# Substitutions at a nanobody interface with CheD

The starting design is a 113-residue nanobody that sits with all three CDRs against a probable chemoreceptor glutamine deamidase, CheD, from Verrucomicrobiota. Every structure and outcome described here comes from computational modelling and remains a prediction, untested by experiment.

Target sequence: MAAPHPTGLFDQKVVVGIADMAVSNNQAVTLATYSLGSCIGVTIYDPVAKVGGLLHVMLPESSIDPDKAQRQPAMFMDTGIPAMFRAAYELKAEKYRVQICVVGGAQVMDSSGFFSIGKRNYQTLCAIMEKHDLKITAEQVGGMVSRSVYLNLATGEVRLKVSGQSEEVVLCRN

Starting nanobody: QVQLQESGGGLVQAGGSLRLSCAASGNTDYLPLMGWYRQAPGKEREFVAAIFTNGRTNYADSVKGRFTISRDNAKNTVYLQMNSLKPEDTAVYYCASFEGRYWGQGTQVTVSS

Predicted complex (target, then binder):
């Protein structure tokens, strides 16, 4: 029998749904989100504070539905990113320690009829990052695939599963 | 879950008009972008028109200028006004939410010569 795994073998997955986010300092948790088509999954992780977040953004701009943005800021990139960082700061994350990983933004063949939602989500994210002097640590975006993303809060490791591939990809390590 | 219910289909002569409705109920989180798709017998389902909550629209080239999508956000209802109908518009028309996550049962539109 292999050596006992650390407590993380029994980690709870906290699932982040579409248009939602989670931020936590619970090192026993893995944050997960599934079925990223044109949506973008954004992870953040402060390796010193051991604070991580996962955001599943559906649409690029809150002007599409301002009332919904007020009630569900994670639905839109321009309200979801600030909301996630604010929650991380409340748990003592610091802006310039945060590692940022970006996954998704695919071109869905039957994509919602307002073309290029995936591309527009990514462009908006990049504009926000530039505005705030933030650097994306690693990314896998675009294409015509579905992706799932996992953030291990003990290690900050970001893994992803890509539709049609049998092996997981490690996108970020600490 | 979201339920989508189409209505307003029927038989119409070429050059005529029809207005389709799609009423949405249930969890409305997926409704900021709604659209219409259609499928003719033996063909792949194709995009027709889409509308955001703020009223921005997009149309397939084949219907642009003839079809108008609109919505009533208070009623969670989306409409498709179809003018200058052609026989090639004959299809089952489906209402769909963001990325096709929810679909209605469809309503038949038949355009006779």
């Amino acid at each position: 029998m292999a050596a006992p795994h650390p407590t993380g073998l029994f980690d709870q997955k906290v699932v982040v749904g579409i248009a939602d986010m989670a931020v936590s300092n619970n090192q026993a948790v893995t944050l997960a989100t599934y079925s990223l088509g044109s949506c973008i999954g954004v992870t953040i992780y402060d390796p010193v504070a051991k604070v991580g977040g996962l955001l599943h953004v559906m649409l690029p701009e809150s002007s599409i539905d301002p009332d919904k943005a007020q009630r569900q800021p994670a639905m839109f990139m321009d309200t979801g990113i600030p909301a996630m960082f604010r929650a991380a700061y409340e748990l003592k994350a610091e802006k310039y320690r945060v590692q940022i990983c970006v996954v998704g933004g695919a071109q869905v063949m039957d994509s919602s009829g307002f073309f290029s939602i995936g591309k527009r989500n990514y462009q908006t994210l990049c504009a926000i990052m530039e505005k705030h002097d933030l650097k994306i640590t690693a990314e896998q975006v675009g294409g015509m695939v579905s992706r799932s993303v996992y953030l291990n809060l003990a290690t900050g490791e970001v893994r992803l599963k890509v539709s049609g591939q049998s092996e997981e990809v490690v996108l970020c390590r600490n | 879950q979201v339920q989508l219910q189409e209505s307003g289909g029927g038989l119409v002569q070429a050059g005529g008009s029809l207005r389709l409705s799609c009423a949405a109920s249930g969890n409305t989180d997926y409704l900021p972008l709604m659209g219409w798709y259609r499928q003719a017998p033996g063909k792949e389902r194709e995009f027709v028109a889409a509308i955001f909550t703020n009223g921005r629209t997009n149309y397939a080239d084949s219907v642009k200028g003839r079809f108008t999508i609109s919505r009533d956000n208070a009623k969670n209802t989306v409409y498709l006004q179809m003018n200058s109908l052609k026989p090639e518009d004959t299809a089952v028309y489906y209402c769909a939410s963001f990325e096709g996550r929810y679909w209605g049962q469809g309503t038949q539109v038949t355009v006779s010569s």

Numbering runs sequentially along each chain, without an antibody scheme. In CDR1, D29 forms a salt bridge with target K68, while Y30, P32 and L33 rest on hydrophobic target residues. In CDR2, F52 lies against target I64 and I117, and N54 hydrogen-bonds to the target backbone at S63 and I64. In CDR3, F98 covers target I18, C39 and M58, and E99 binds target S38.

Each variant is made from, and compared with, the best design so far, called the incumbent. All substitutions are in the nanobody.

## L33P + F52L

Together, L33P + F52L are expected to reduce affinity sharply. In CDR1, proline keeps the contact with target F114 and adds L59. In CDR2, leucine retains target I64 but exchanges I117 for F115. A constrained backbone or the missing aromatic ring could be responsible, and this variant cannot separate the two.

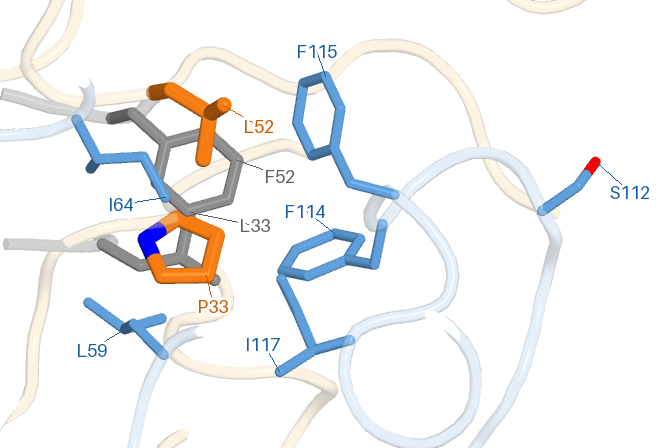
L33P and F52L near target L59, I64, F114, F115 and I117, with old side chains gray, new ones orange and target residues blue. The close-ups each come from a single predicted structure, whose polar contacts are dashed; the discussion ignores those that don't recur across predictions.

## R101D

R101D scores far below the incumbent. The CDR3 arginine only grazes target I18, S35 and C39, yet with aspartate the model finds no reliable placement for the nanobody. Such light contacts do not account for so large an effect.

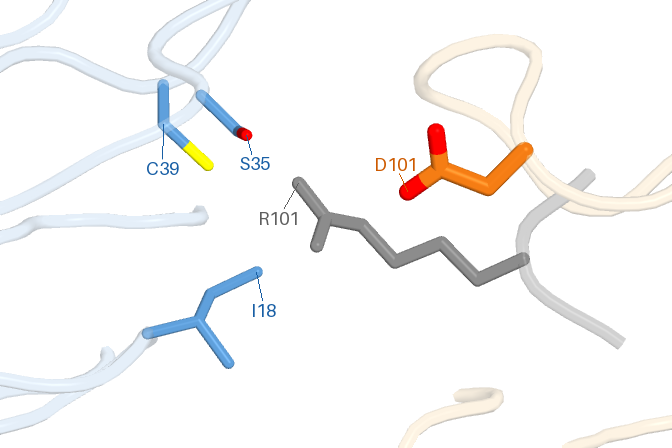
R101D beside target I18, S35 and C39.

## E99G

With E99G, predicted binding is reduced. The CDR3 glutamate hydrogen-bonds to both the side chain and the backbone of target S38, whereas glycine merely brushes target M109 and F114. The loss of these bonds is the likely cause, perhaps compounded by a more flexible loop.

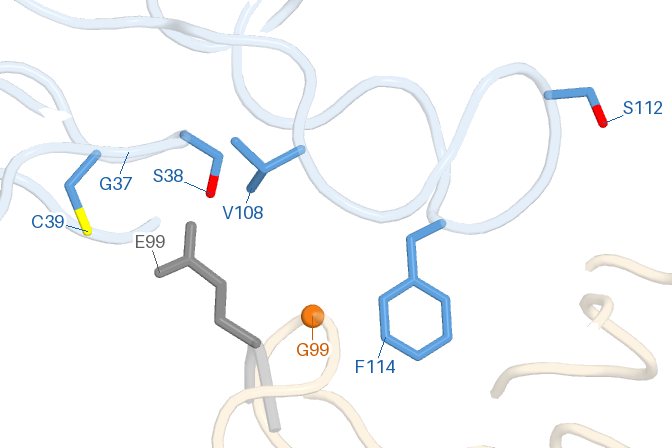
E99G with target G37, S38, C39 and F114.

## N54K

N54K greatly reduces predicted binding. The CDR2 asparagine lies against target I64 and bonds to the backbone there and at S63. With lysine, no convincing binding mode emerges. A short, neutral amide probably fits this stretch of backbone in a way that a long, charged side chain cannot.

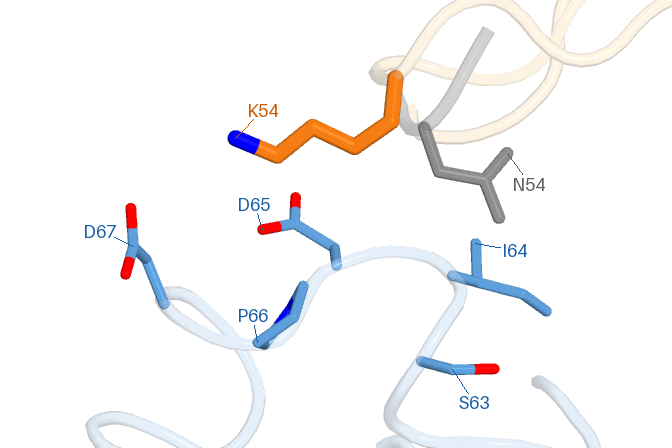
N54K alongside target S63, I64 and D65.

## L33F

L33F scores below the incumbent. The larger side chain contacts target I117 instead of F114, and nanobody T53 gains a hydrogen bond to the backbone of target I64. Although the surroundings are hydrophobic, a rigid ring may be too bulky for this CDR1 position.

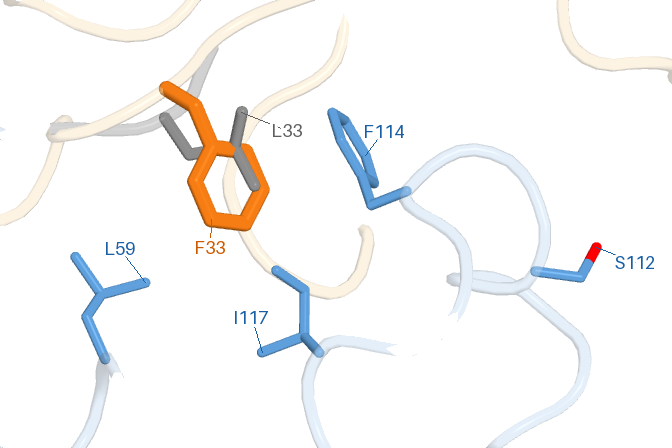
L33F among target L59, F114 and I117.

## D29L + F52I

The pair D29L + F52I is expected to reduce affinity. Leucine gives up the salt bridge to target K68 and meets M75, while isoleucine keeps target I64 and trades I117 for F115. Nanobody N54 also loses its main-chain hydrogen bond with target I64. Either substitution could be the costly one on this evidence.

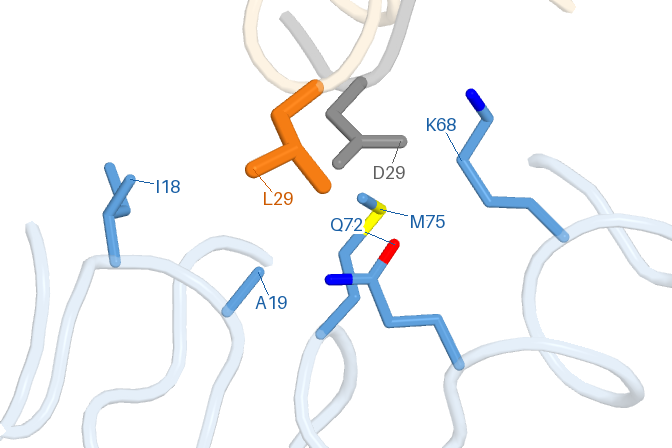
D29L near target I18, K68 and M75.

## T28W + F98L

Predicted binding falls steeply with T28W + F98L. Tryptophan in CDR1, like the threonine before it, only skims target K68. Leucine in CDR3 leaves target I18, C39 and M58 for F115, and the nanobody shifts, weakening the hold of CDR2 on target I64 and D65. The contacts point toward the loss of nanobody F98, although its effect is not isolated.

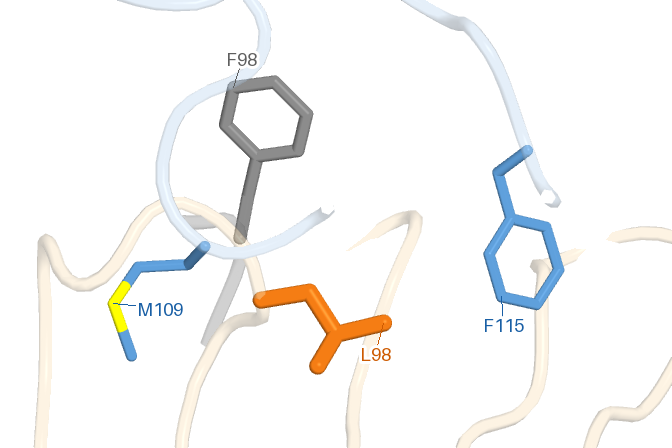
F98L with target M109 and F115, the previous nanobody superimposed on the new pose.

## D29L

On its own, D29L is expected to enhance affinity, and it becomes the incumbent. The salt bridge to target K68 gives way to nonpolar contact with target I18 and M75. Nanobody P32 now lies against target K68, and nanobody N54 against target S63.

An exposed salt bridge often contributes little because water competes for both charges, so covering hydrophobic surface may be worth more here. The result also implicates F52I in the earlier decline of D29L + F52I.

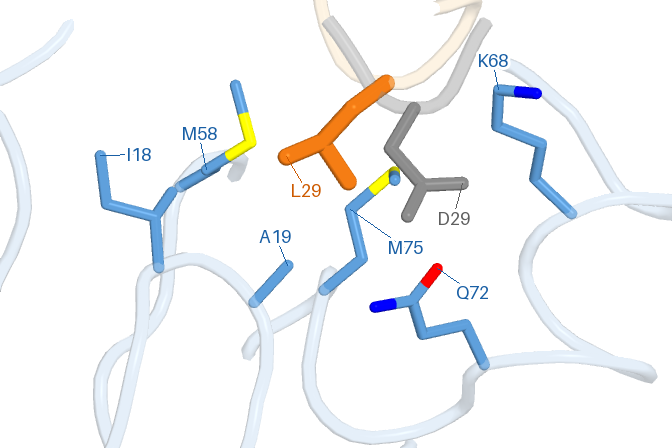
D29L among target I18, M58, K68 and M75.

## P32L

P32L scores below the new incumbent. Leucine keeps the proline's contacts with target L59 and K68 and adds D65 and M75. However, nanobody T53 loses its hydrogen bond and packing with target D65, and nanobody N54 loses its packing on target S63. The extra reach of CDR1 seems to come at the expense of CDR2, and proline may also help shape the loop.

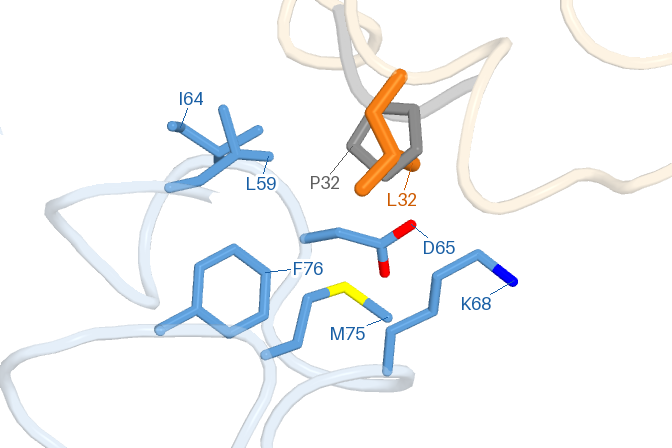
P32L with target L59, D65, K68 and M75.

## R101D with L29 in place

In this background, R101D reduces predicted binding. Arginine makes only glancing contact with target I18, and aspartate has no persistent partner. Nanobody F47 and W103 gain contacts with target G113 and M109, respectively, without compensating. Again the contacts offer little explanation.

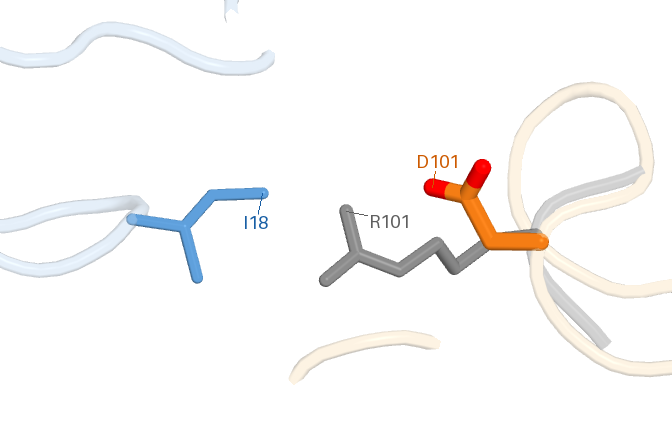
R101D near target I18.

## L33V + Y102M

With L33V + Y102M, predicted binding is greatly improved, and both substitutions are carried forward. In the incumbent, nanobody L33 rests on target I117; valine instead contacts target L59 and F115, and nanobody F98 gains contact with target I18. Neither tyrosine nor methionine at CDR3 position 102 consistently touches the target.

The compact valine may let the hydrophobic surfaces settle more closely. An indirect contribution from methionine is also possible, so the gain belongs to the pair.

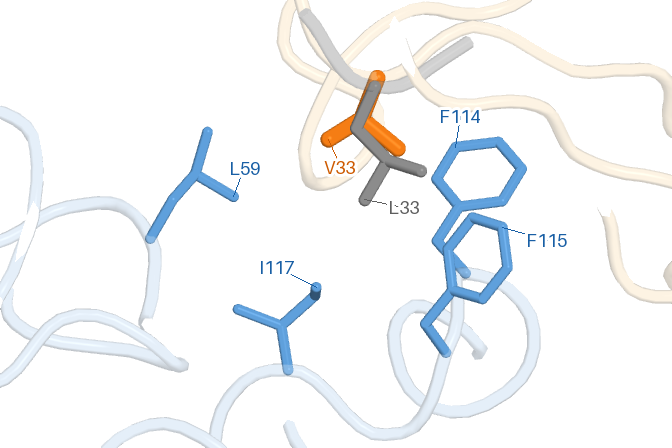
L33V among target L59, F114, F115 and I117.

## N58K + F98H

N58K + F98H scores far below the incumbent. Lysine in CDR2 loses the asparagine's contact with target F115. Nanobody F98 spans target I18, C39, M58, L59 and I117, of which histidine retains only M58. The pose changes, breaking the hydrogen bonds that nanobody T28 makes to target K68 in the incumbent. A smaller, more polar ring plausibly suits this nonpolar patch poorly, though the lysine may share responsibility.

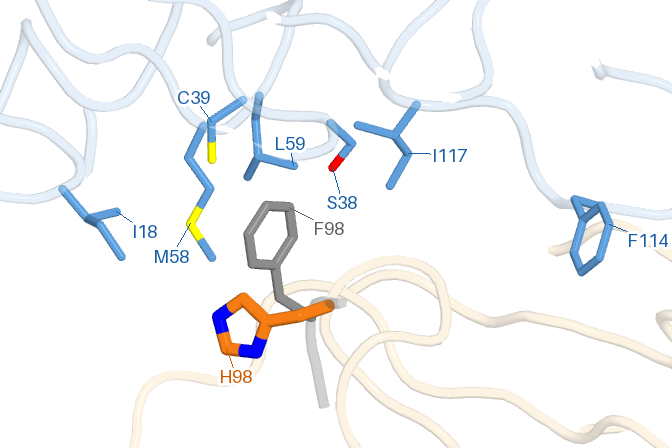
F98H with target I18, C39, M58, L59 and I117.

## F52Y

F52Y leaves predicted binding essentially unchanged, and the incumbent is retained. Tyrosine preserves the contacts with target I64 and F115 and adds a hydrogen bond to target R120. Target I117 passes from this ring to nanobody V33, while nanobody Y37 loses contact with target D110. These changes appear to balance. Alongside the leucine and isoleucine variants, this suggests that the position prefers an aromatic ring.

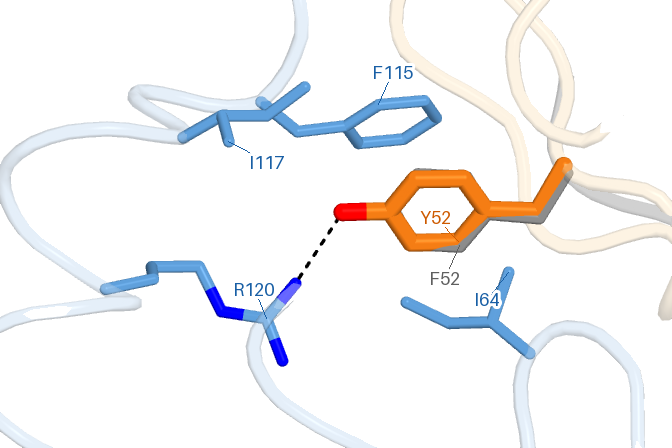
F52Y with target I64, F115, I117 and R120.

## R101E

A large reduction in affinity is expected from R101E. Glutamate exchanges the arginine's faint contacts with target I18, S35 and C39 for packing on M109. The nanobody moves, so that its T28 releases target K68 and its Y30 leaves target I18 for D65, K68 and M75. Since both acidic replacements fare poorly, charge or an effect on CDR3 conformation may matter more than direct contact.

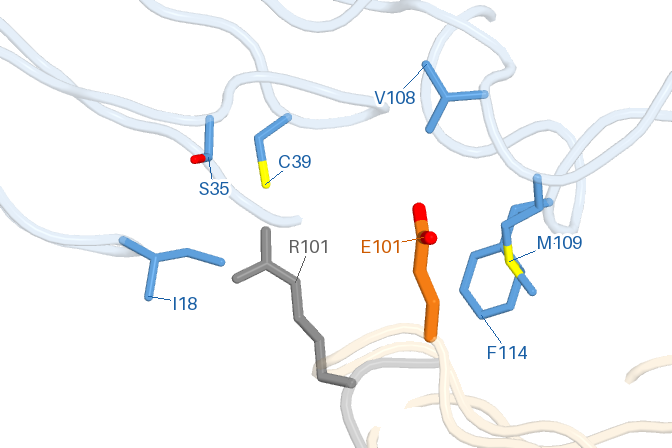
R101E near target I18, S35, C39 and M109.

## L29M + T57I

Predicted binding is strongly reduced by L29M + T57I. Methionine loses the leucine's hold on target I18, and isoleucine in CDR2 loses the threonine's marginal contact with target F115. Neither finds a stable partner. Hydrophobicity alone may be insufficient at position 29, but the two effects are confounded.

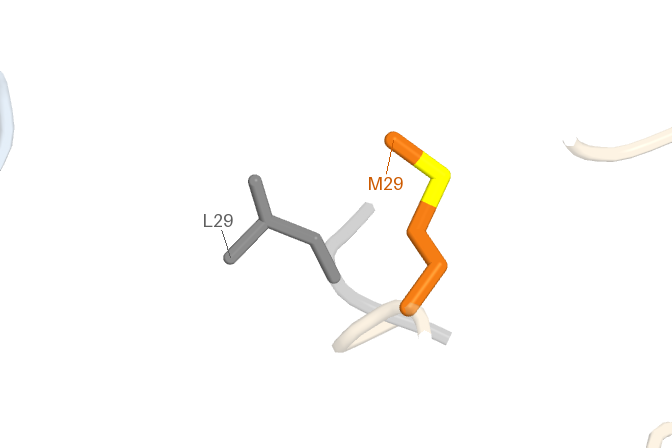
L29M, with the previous nanobody superimposed on the new pose and no target residue near enough to draw.

## L29Y

L29Y scores far below the incumbent. Tyrosine makes no lasting contact where leucine meets target I18. As the nanobody repositions, its Y30 also leaves target I18 and its T28 loses the bonds to target K68. The site probably accommodates a branched aliphatic side chain more readily than a large aromatic one.

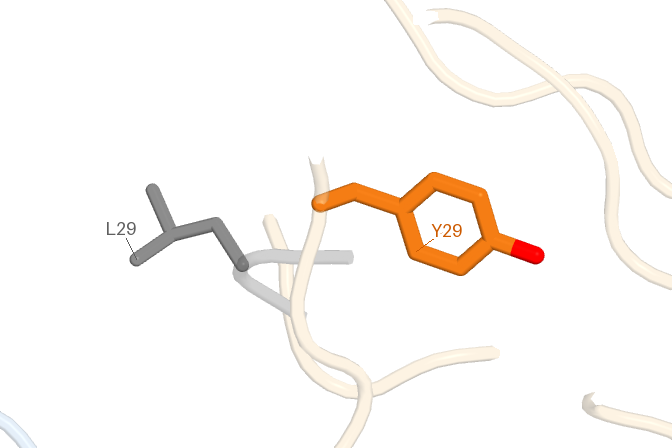
L29Y, with the earlier nanobody overlaid on the new pose and no target residue within drawing range.

## The resulting design

The best design carries D29L + L33V + Y102M. Its predicted binding is greatly improved over the start, and its interface is modelled with confidence.

Final nanobody: QVQLQESGGGLVQAGGSLRLSCAASGNTLYLPVMGWYRQAPGKEREFVAAIFTNGRTNYADSVKGRFTISRDNAKNTVYLQMNSLKPEDTAVYYCASFEGRMWGQGTQVTVSS

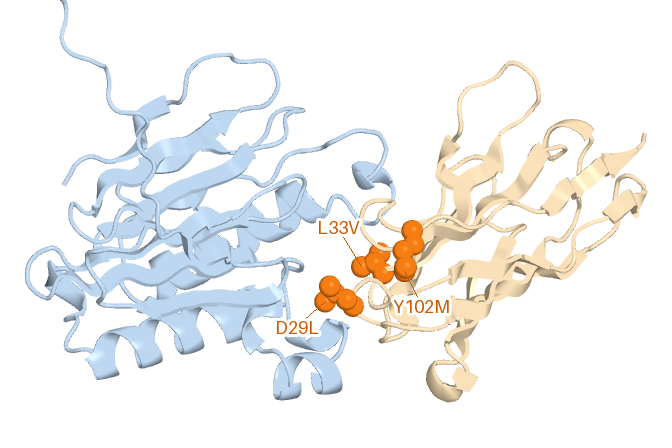
The final complex, with the target pale blue, the nanobody pale orange and the substituted side chains as orange spheres.

## What CheD asks of a binder

The predictions favor a hydrophobic center with side chains of well-matched size. Nanobody F98 covers target I18, C39, M58, L59 and I117, while phenylalanine or tyrosine at nanobody position 52 meets target I64 and F115. In CDR1, they favor leucine at 29 against target I18, proline at 32 against target L59 and K68, and a compact valine at 33 against target L59 and F115, the last assessed only together with Y102M.

Around this center, the favored designs keep their hydrogen bonds: nanobody T28 to target K68, T53 to target D65, N54 to the target backbone at S63 and I64, and E99 to target S38. Nanobody R101 is also preferred, despite its sparse contacts.

In the nanobody, the predictions argue against acidic residues at 101, lysine at 54, glycine at 99, leucine at 32 and aromatic bulk at 29 or 33. Less directly, they disfavor aliphatic residues at 52 and leucine or histidine at 98. An added contact appears to help only when the neighboring loops keep their hold on the target.